Side-chain edits in a minibinder against tRNA-specific adenosine deaminase

The target is tRNA-specific adenosine deaminase.

Target sequence: MDQQQIDEHFMGRALELAYQAMELDEVPVGALIVRDHQIIAAASNQRQMLKDPTAHAEMIAITQAAAAIGDWRLEKTTLYVTLEPCPMCAGAILQSRVPRVVFGASDPKAGAVTSLFQLLEDDRLNHQSEVVAGIKAEPCGRVLTDFFASKRALGKK

Starting binder sequence: GEEDEILDRVFERMVRKRPRLGAIAEELVSLGDKTRKEAFEFLRSKGVSEKRAAYYGFFFKQLVRFFKRR

Folding the sequences together gives this model.
Amino acid sequence: MDQQQIDEHFMGRALELAYQAMELDEVPVGALIVRDHQIIAAASNQRQMLKDPTAHAEMIAITQAAAAIGDWRLEKTTLYVTLEPCPMCAGAILQSRVPRVVFGASDPKAGAVTSLFQLLEDDRLNHQSEVVAGIKAEPCGRVLTDFFASKRALGKK
Amino acid sequence: GEEDEILDRVFERMVRKRPRLGAIAEELVSLGDKTRKEAFEFLRSKGVSEKRAAYYGFFFKQLVRFFKRR
Repeated sequence: MDQQQIDEHFMGRALELAYQAMELDEVPVGALIVRDHQIIAAASNQRQMLKDPTAHAEMIAITQAAAAIGDWRLEKTTLYVTLEPCPMCAGAILQSRVPRVVFGASDPKAGAVTSLFQLLEDDRLNHQSEVVAGIKAEPCGRVLTDFFASKRALGKK
Repeated sequence: GEEDEILDRVFERMVRKRPRLGAIAEELVSLGDKTRKEAFEFLRSKGVSEKRAAYYGFFFKQLVRFFKRR
């Protein structure tokens, strides 16, 4: 498989985690960290479950990957996430030295990678990540649309 | 579509991890066509949490497809 096919495969896996989060009434964002073609971390948004405003999918995945590797530096990894990272998660990506980030849907309201800010490409910082945007963007956006539609449908009845 | 395939895998996990919920969902499907609201109300009547009932009620048509294939 070429790299685009690999990225689509792993984004599909991240999207499945997003749908699982939706079952638990979490905002449906899924994240994976991959090293040597193997998933070493898999997480979804858990803010409500953990009662933790920082429990974004990326934050949980970074912690899991660091534990799996035995190092705070996540060298030779790719982070896949269904929604463009916010400023907090972009900072965590930088702190953990993730070299490659692939995201699905853009977040024009809070996205810190291509939308509001370009935190992963700022040469003033001591780390930059390669960024691939828009992998499975439409279905990654649709899971969010489905989530808010599901809440409106039942709230109105 | 891809959403359908993903939801099929989510439902397979649900049946494996929560067999009582799986049995309730299978009973729901066996009762015939329902609106999202009717599916929600059935699930609530069986003690399914509000959040899970909303989820499986919203995706009722996909749930029907999943169980018919099995």

Every effect comes from comparing modelled interfaces, so structures and outcomes alike are computed, not measured.

1. The first candidate, R18N, is predicted to bind about as well as the starting design, which remains the baseline. R18 sits in a binder loop and only grazes the target's E23, and the shorter, neutral asparagine has no lasting contact with the target. An arginine near a glutamate can look important, but this pairing seems too loose to contribute much.

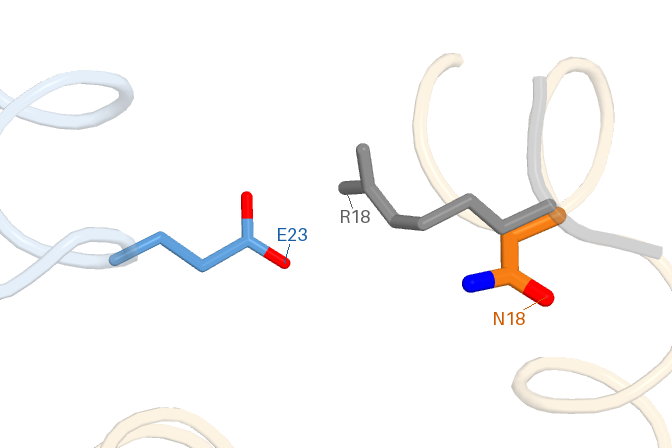
R18N beside target E23, with the old side chain in gray, the new one in orange and the target residue in blue. The close-ups each come from a single predicted structure, whose polar contacts are dashed; a bond that most other predictions lack is treated as absent in the text.

2. E3Q, in the binder's first helix, is predicted to be advantageous. The glutamate rests against target Y19 and forms a salt bridge with target R142, but it also lies near target D146, another negative charge. Glutamine gives up the salt bridge and hydrogen-bonds to Y19 and D146. Its neutral amide can donate hydrogen bonds, so the likely gain is that a repulsive neighbour becomes a partner. Although binder A54 loosens from target L154, E3Q enters the baseline.

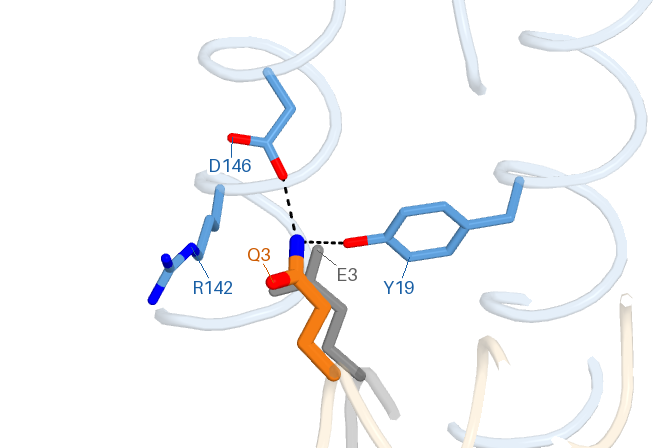
E3Q with target residues Y19, R142 and D146.

3. With F58I, in the fourth helix, the design is predicted to bind worse. The phenylalanine ring lies across D146, A149 and S150 on a target helix, whereas isoleucine keeps only the contact with S150. Both side chains are hydrophobic, which suggests that the reach and flat face of the ring are what count here. The baseline keeps F58.

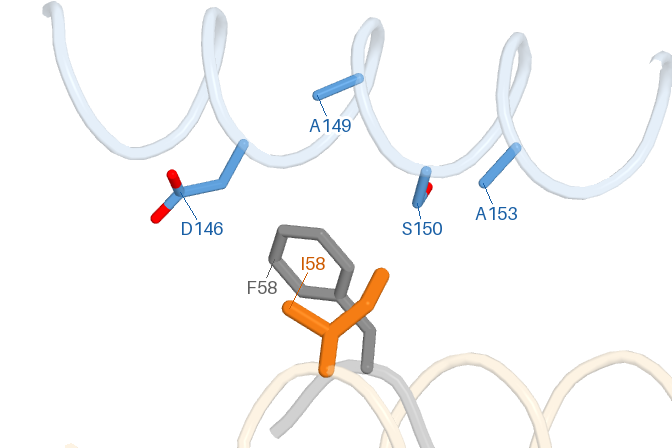
F58I with target residues D146, A149, S150 and A153.

4. R9E, a charge reversal in the first helix, is expected to hurt badly. The arginine lies along target E16 and forms a salt bridge with it. With glutamate in its place, the binder cannot be positioned reliably on the target, so there are no new contacts to interpret. Replacing an attraction with a repulsion between acids is a plausible cause, and R9 stays.

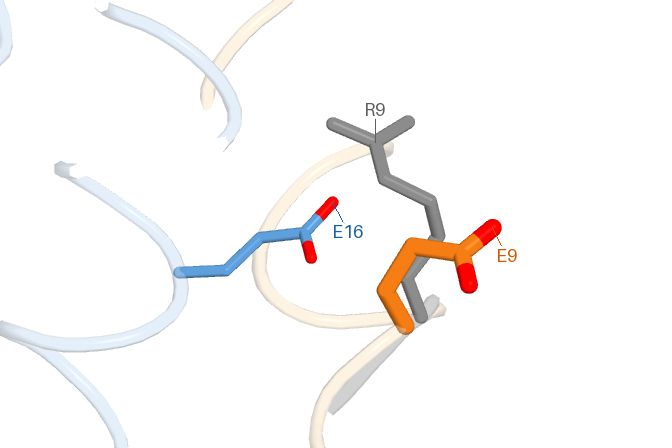
R9E beside target E16.

5. F40S, in the third helix, is predicted to be tolerated, with no real gain or loss. The phenylalanine only brushes target L154, as does the serine, while binder A54 settles back against that leucine. Removing a large ring apparently costs little at the interface when the ring is so lightly engaged. The baseline is unchanged.

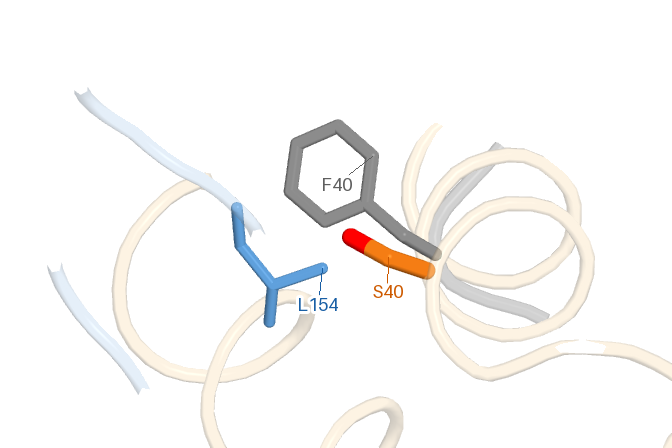
F40S beside target L154.

6. The candidate carrying R9Y is predicted to bind worse than the baseline. Tyrosine still leans on target E16 from the first helix, but it has no positive charge with which to form the salt bridge. A new salt bridge elsewhere, between binder E50 and target K156, does not make up the difference. Taken with R9E, this suggests that position 9 needs the complementary charge as well as contact, and arginine is retained.

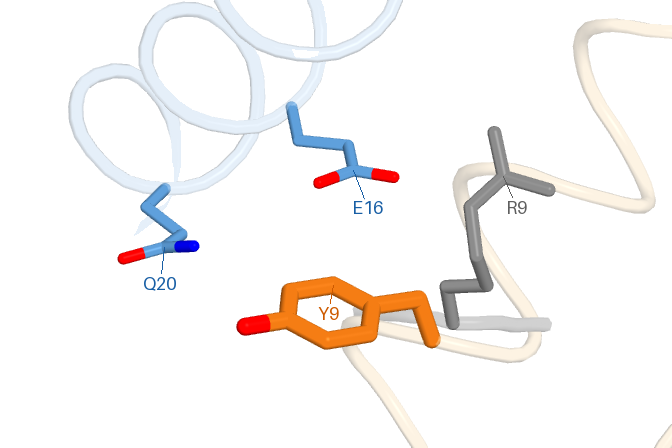
R9Y with target residues E16 and Q20.

7. F59R, in the fourth helix, is predicted to be severely damaging. The phenylalanine nestles against target Y19 and M22, an aromatic and a greasy side chain that suit a nonpolar ring. The arginine version yields no trustworthy model of the complex, so its contacts are unknown. Presumably a charged group is costly to strip of water on this patch and replaces the ring poorly. F59 remains.

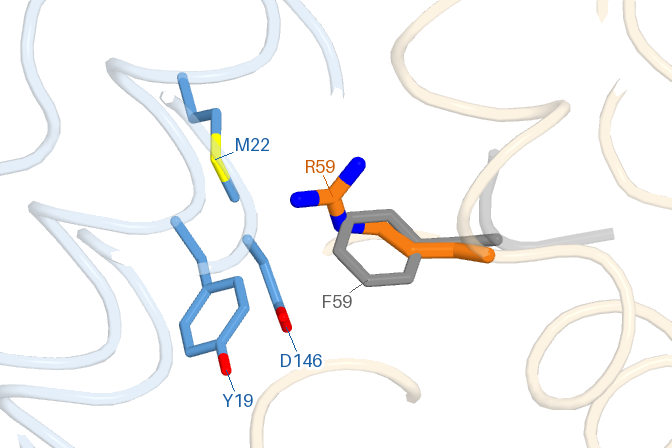
F59R with target residues Y19, M22 and D146.

8. A54R, also in the fourth helix, is expected to help. Alanine scarcely reaches target L154, while arginine extends along target S150, K151 and L154 and forms a salt bridge with target D25. The larger side chain probably fills space that alanine leaves open. Because packing and charge arrive together, this candidate alone cannot say how much each contributes. The baseline now carries E3Q + A54R.

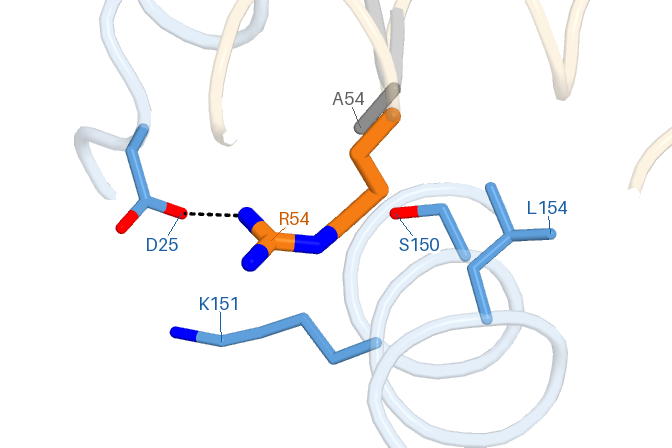
A54R with target residues D25, S150, K151 and L154.

9. Q3E, which restores the starting residue in the first helix, is predicted to bind worse. Glutamate keeps the hydrogen bond to target Y19 and regains the salt bridge with target R142, but it trades the hydrogen bond to target D146 for a close approach of like charges. Binder F59 also comes into contact with D146. The repulsion again appears to outweigh the salt bridge, a reason to check every charged neighbour of a position. Q3 stays in the baseline.

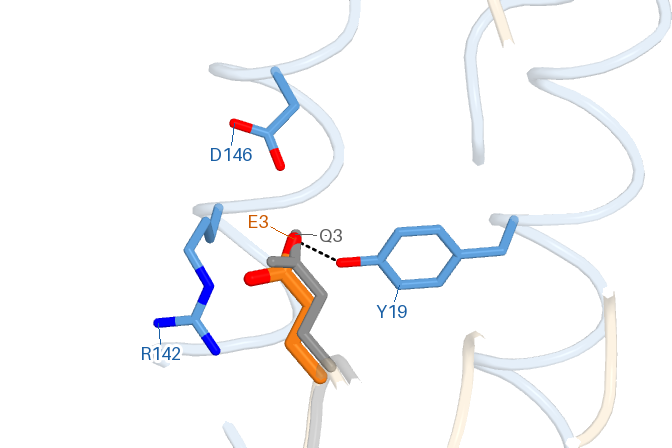
Q3E with target residues Y19, R142 and D146.

10. F58I, now made on the baseline containing R54, is predicted to bind far worse. As before, isoleucine holds on to target S150 but loses the ring's contacts with target D146 and A149. This time binder R54, one helical turn away, also slips off target K151. That may contribute to the larger penalty, since neighbouring side chains can depend on each other for their placement. F58 is kept.

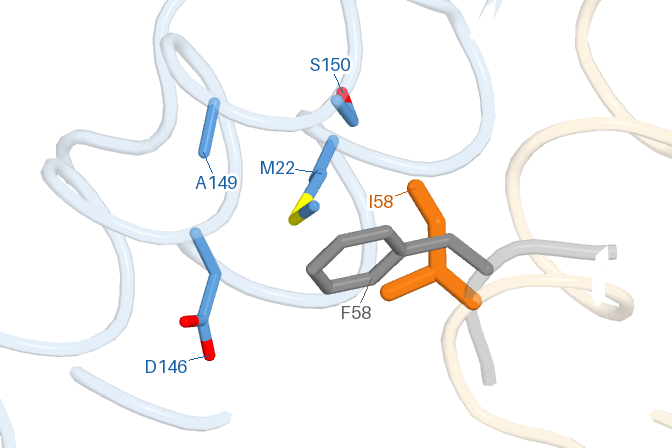
F58I with target residues M22, D146, A149 and S150.

11. Q3N shortens the first-helix amide by one carbon and is predicted to bind better. Asparagine loses the hydrogen bond to target D146 but keeps the one to Y19, adds one to the backbone of target P139, and tucks against target Y19, P139 and R142. Elsewhere, binder E2 meets P139 and binder F59 meets D146, while binder R54 stops resting on target K151. The shorter amide seems to fit this niche more snugly, and N3 replaces Q3 in the baseline.

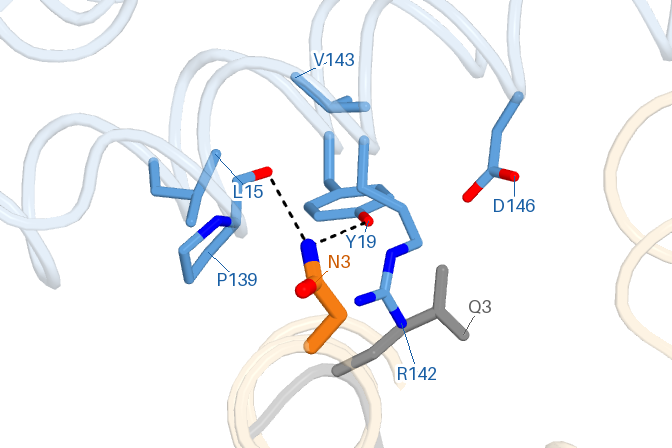
Q3N with target residues L15, Y19, P139, R142, V143 and D146.

12. K37W, in the third helix, is expected neither to help nor to hurt. Lysine makes only glancing contact with target L154, whereas tryptophan lies against both L154 and K157. These residues are at the very end of the target chain, where mobility might make added contact worth little, though the contacts alone do not explain the lack of gain. The edit is not carried forward.

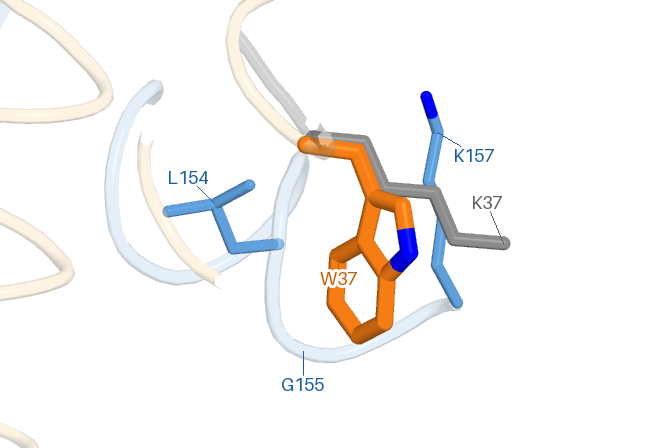
K37W with target residues L154, G155 and K157.

13. Predicted binding is essentially unchanged by R36Y, at the adjacent position in the third helix. Arginine has no persistent partner on the target. Tyrosine hydrogen-bonds to the backbone of target S150 and touches S150, A153 and L154, but binder R54 loses its own contact with S150. The gain and the loss may cancel, so an edit is best judged across the whole interface. The baseline keeps R36.

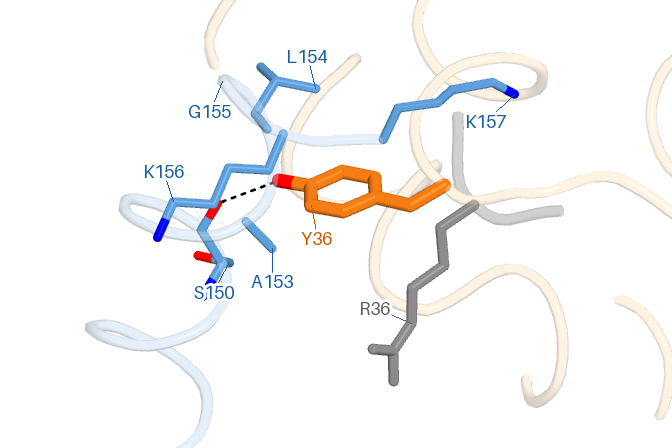
R36Y with target residues S150, A153, L154, G155, K156 and K157.

14. R13N, in the first helix, is predicted to be neutral. Arginine rests on target Q20, which the shorter asparagine hardly reaches. Other contacts appear: binder V10 with Q20, binder Y55 with target Y19, and binder F58 with target A153. Either these compensate or the original contact matters little, and the baseline stays as it is.

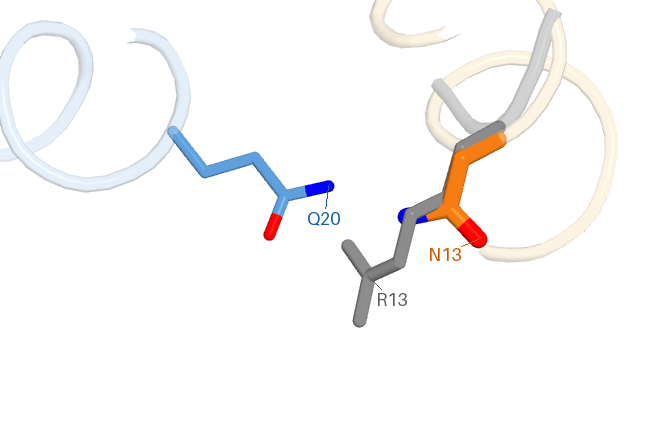
R13N beside target Q20.

15. Y55F, which removes a hydroxyl group in the fourth helix, is predicted to be advantageous. Tyrosine hydrogen-bonds to the backbone of target Y19 and sits against target M22 and E23. Phenylalanine forfeits that bond but fits against Y19 as well as M22 and E23. Binder V10 also gains contact with Y19, while binder N3 keeps only its hydrogen bond to that residue. A partly buried hydroxyl must repay the cost of leaving water, and a plain ring may simply sit better here. Y55F joins the baseline.

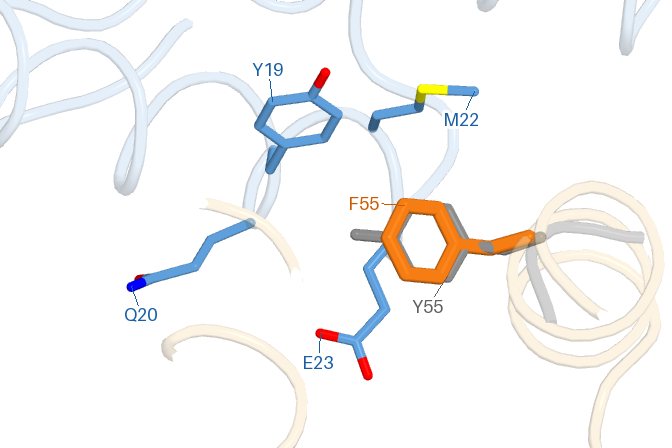
Y55F with target residues Y19, Q20, M22 and E23.

16. N3G is expected to hurt. Asparagine hydrogen-bonds to target Y19 and the P139 backbone and fits against P139 and R142, whereas glycine has only faint contact with Y19 and R142. Binder E2 loses contact with P139 too, and relief of the like-charge pairing between binder R54 and target K151 does not compensate. The missing amide is the likely cause, perhaps compounded by glycine loosening the first helix. N3 is retained.

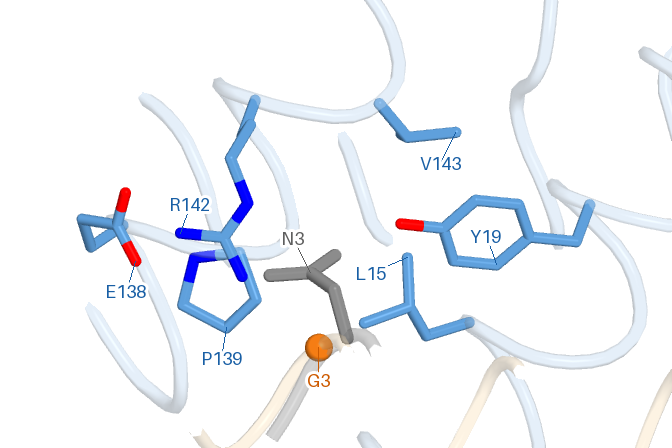
N3G with target residues L15, Y19, E138, P139, R142 and V143.

17. R54V, in the fourth helix, is predicted to be tolerated, leaving binding about level. Valine loses the salt bridge with target D25 but also avoids the nearby positive charge of target K151. It preserves contact with target S150 and L154 and adds K156, while binder E2 no longer lies against target K136. Read alongside A54R, this suggests that filling the space by S150 and L154 matters and that the salt bridge is dispensable. The baseline keeps R54.

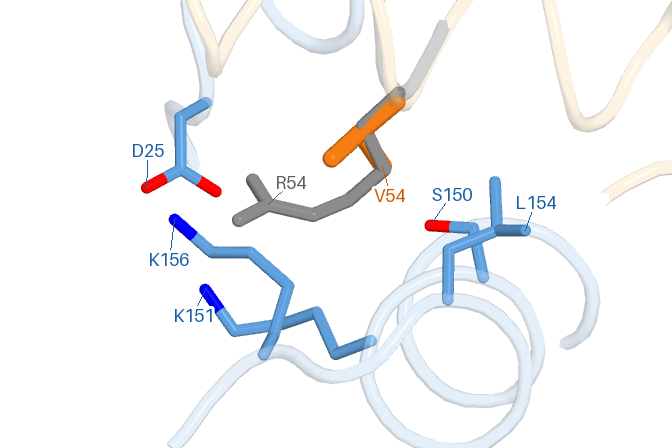
R54V with target residues D25, S150, K151, L154 and K156.

18. With E2F, near the start of the first helix, the design is predicted to bind much as the baseline does. Glutamate touches target K136 and P139 and forms a salt bridge with K136. Phenylalanine gives up the bridge, keeps both neighbours and reaches target G12 and L15. Meanwhile binder V10 parts from target Y19, and binder R54 is no longer close to the charge of target K151. Broader nonpolar contact seems roughly to offset what is lost, and E2 stays.

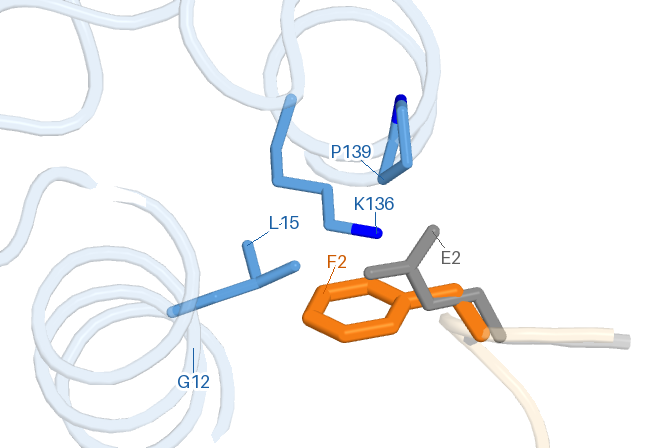
E2F with target residues G12, L15, K136 and P139.

The best design overall is candidate 15, which carries E3N + A54R + Y55F relative to the start. It is predicted to bind far better than the starting design, and its interface is modelled with confidence.

Final binder sequence: GENDEILDRVFERMVRKRPRLGAIAEELVSLGDKTRKEAFEFLRSKGVSEKRARFYGFFFKQLVRFFKRR

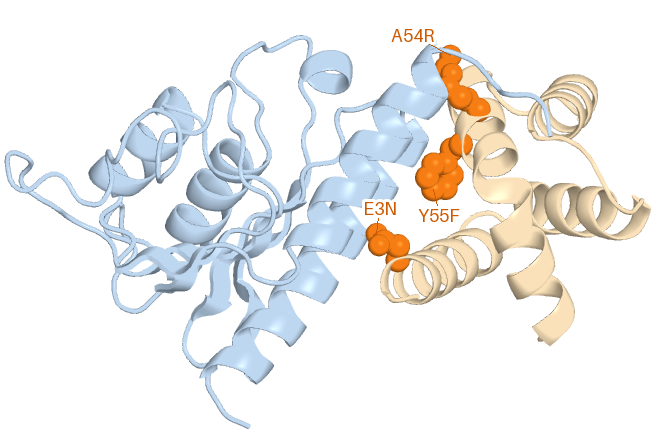
The whole final complex, with the target in pale blue, the binder in pale orange and the side chains that differ from the start as orange spheres.

The predictions favor a binder that grips this target with its first and fourth helices. In the first helix, they favor a short neutral amide at position 3, hydrogen-bonded to target Y19 and the P139 backbone, and a positive side chain at position 9, opposite target E16. In the fourth, they favor phenylalanines at 55 and 59 against target Y19 and M22, another at 58 across target D146, A149 and S150, and something larger than alanine at 54, where arginine and valine serve about equally. Binder I6 and L7 also contact target Y19, and binder R52 and Y56 engage target E23, but no candidate tests them.

The choices to avoid, by these predictions, are an acid facing target E16 or D146, loss of the positive charge at binder position 9, glycine at 3, a smaller branched residue at 58 and arginine at 59. Binder positions 2, 13, 18, 36, 37 and 40 accept the edits tried, and added contact at 2, 36 or 37 brings no expected gain in binding.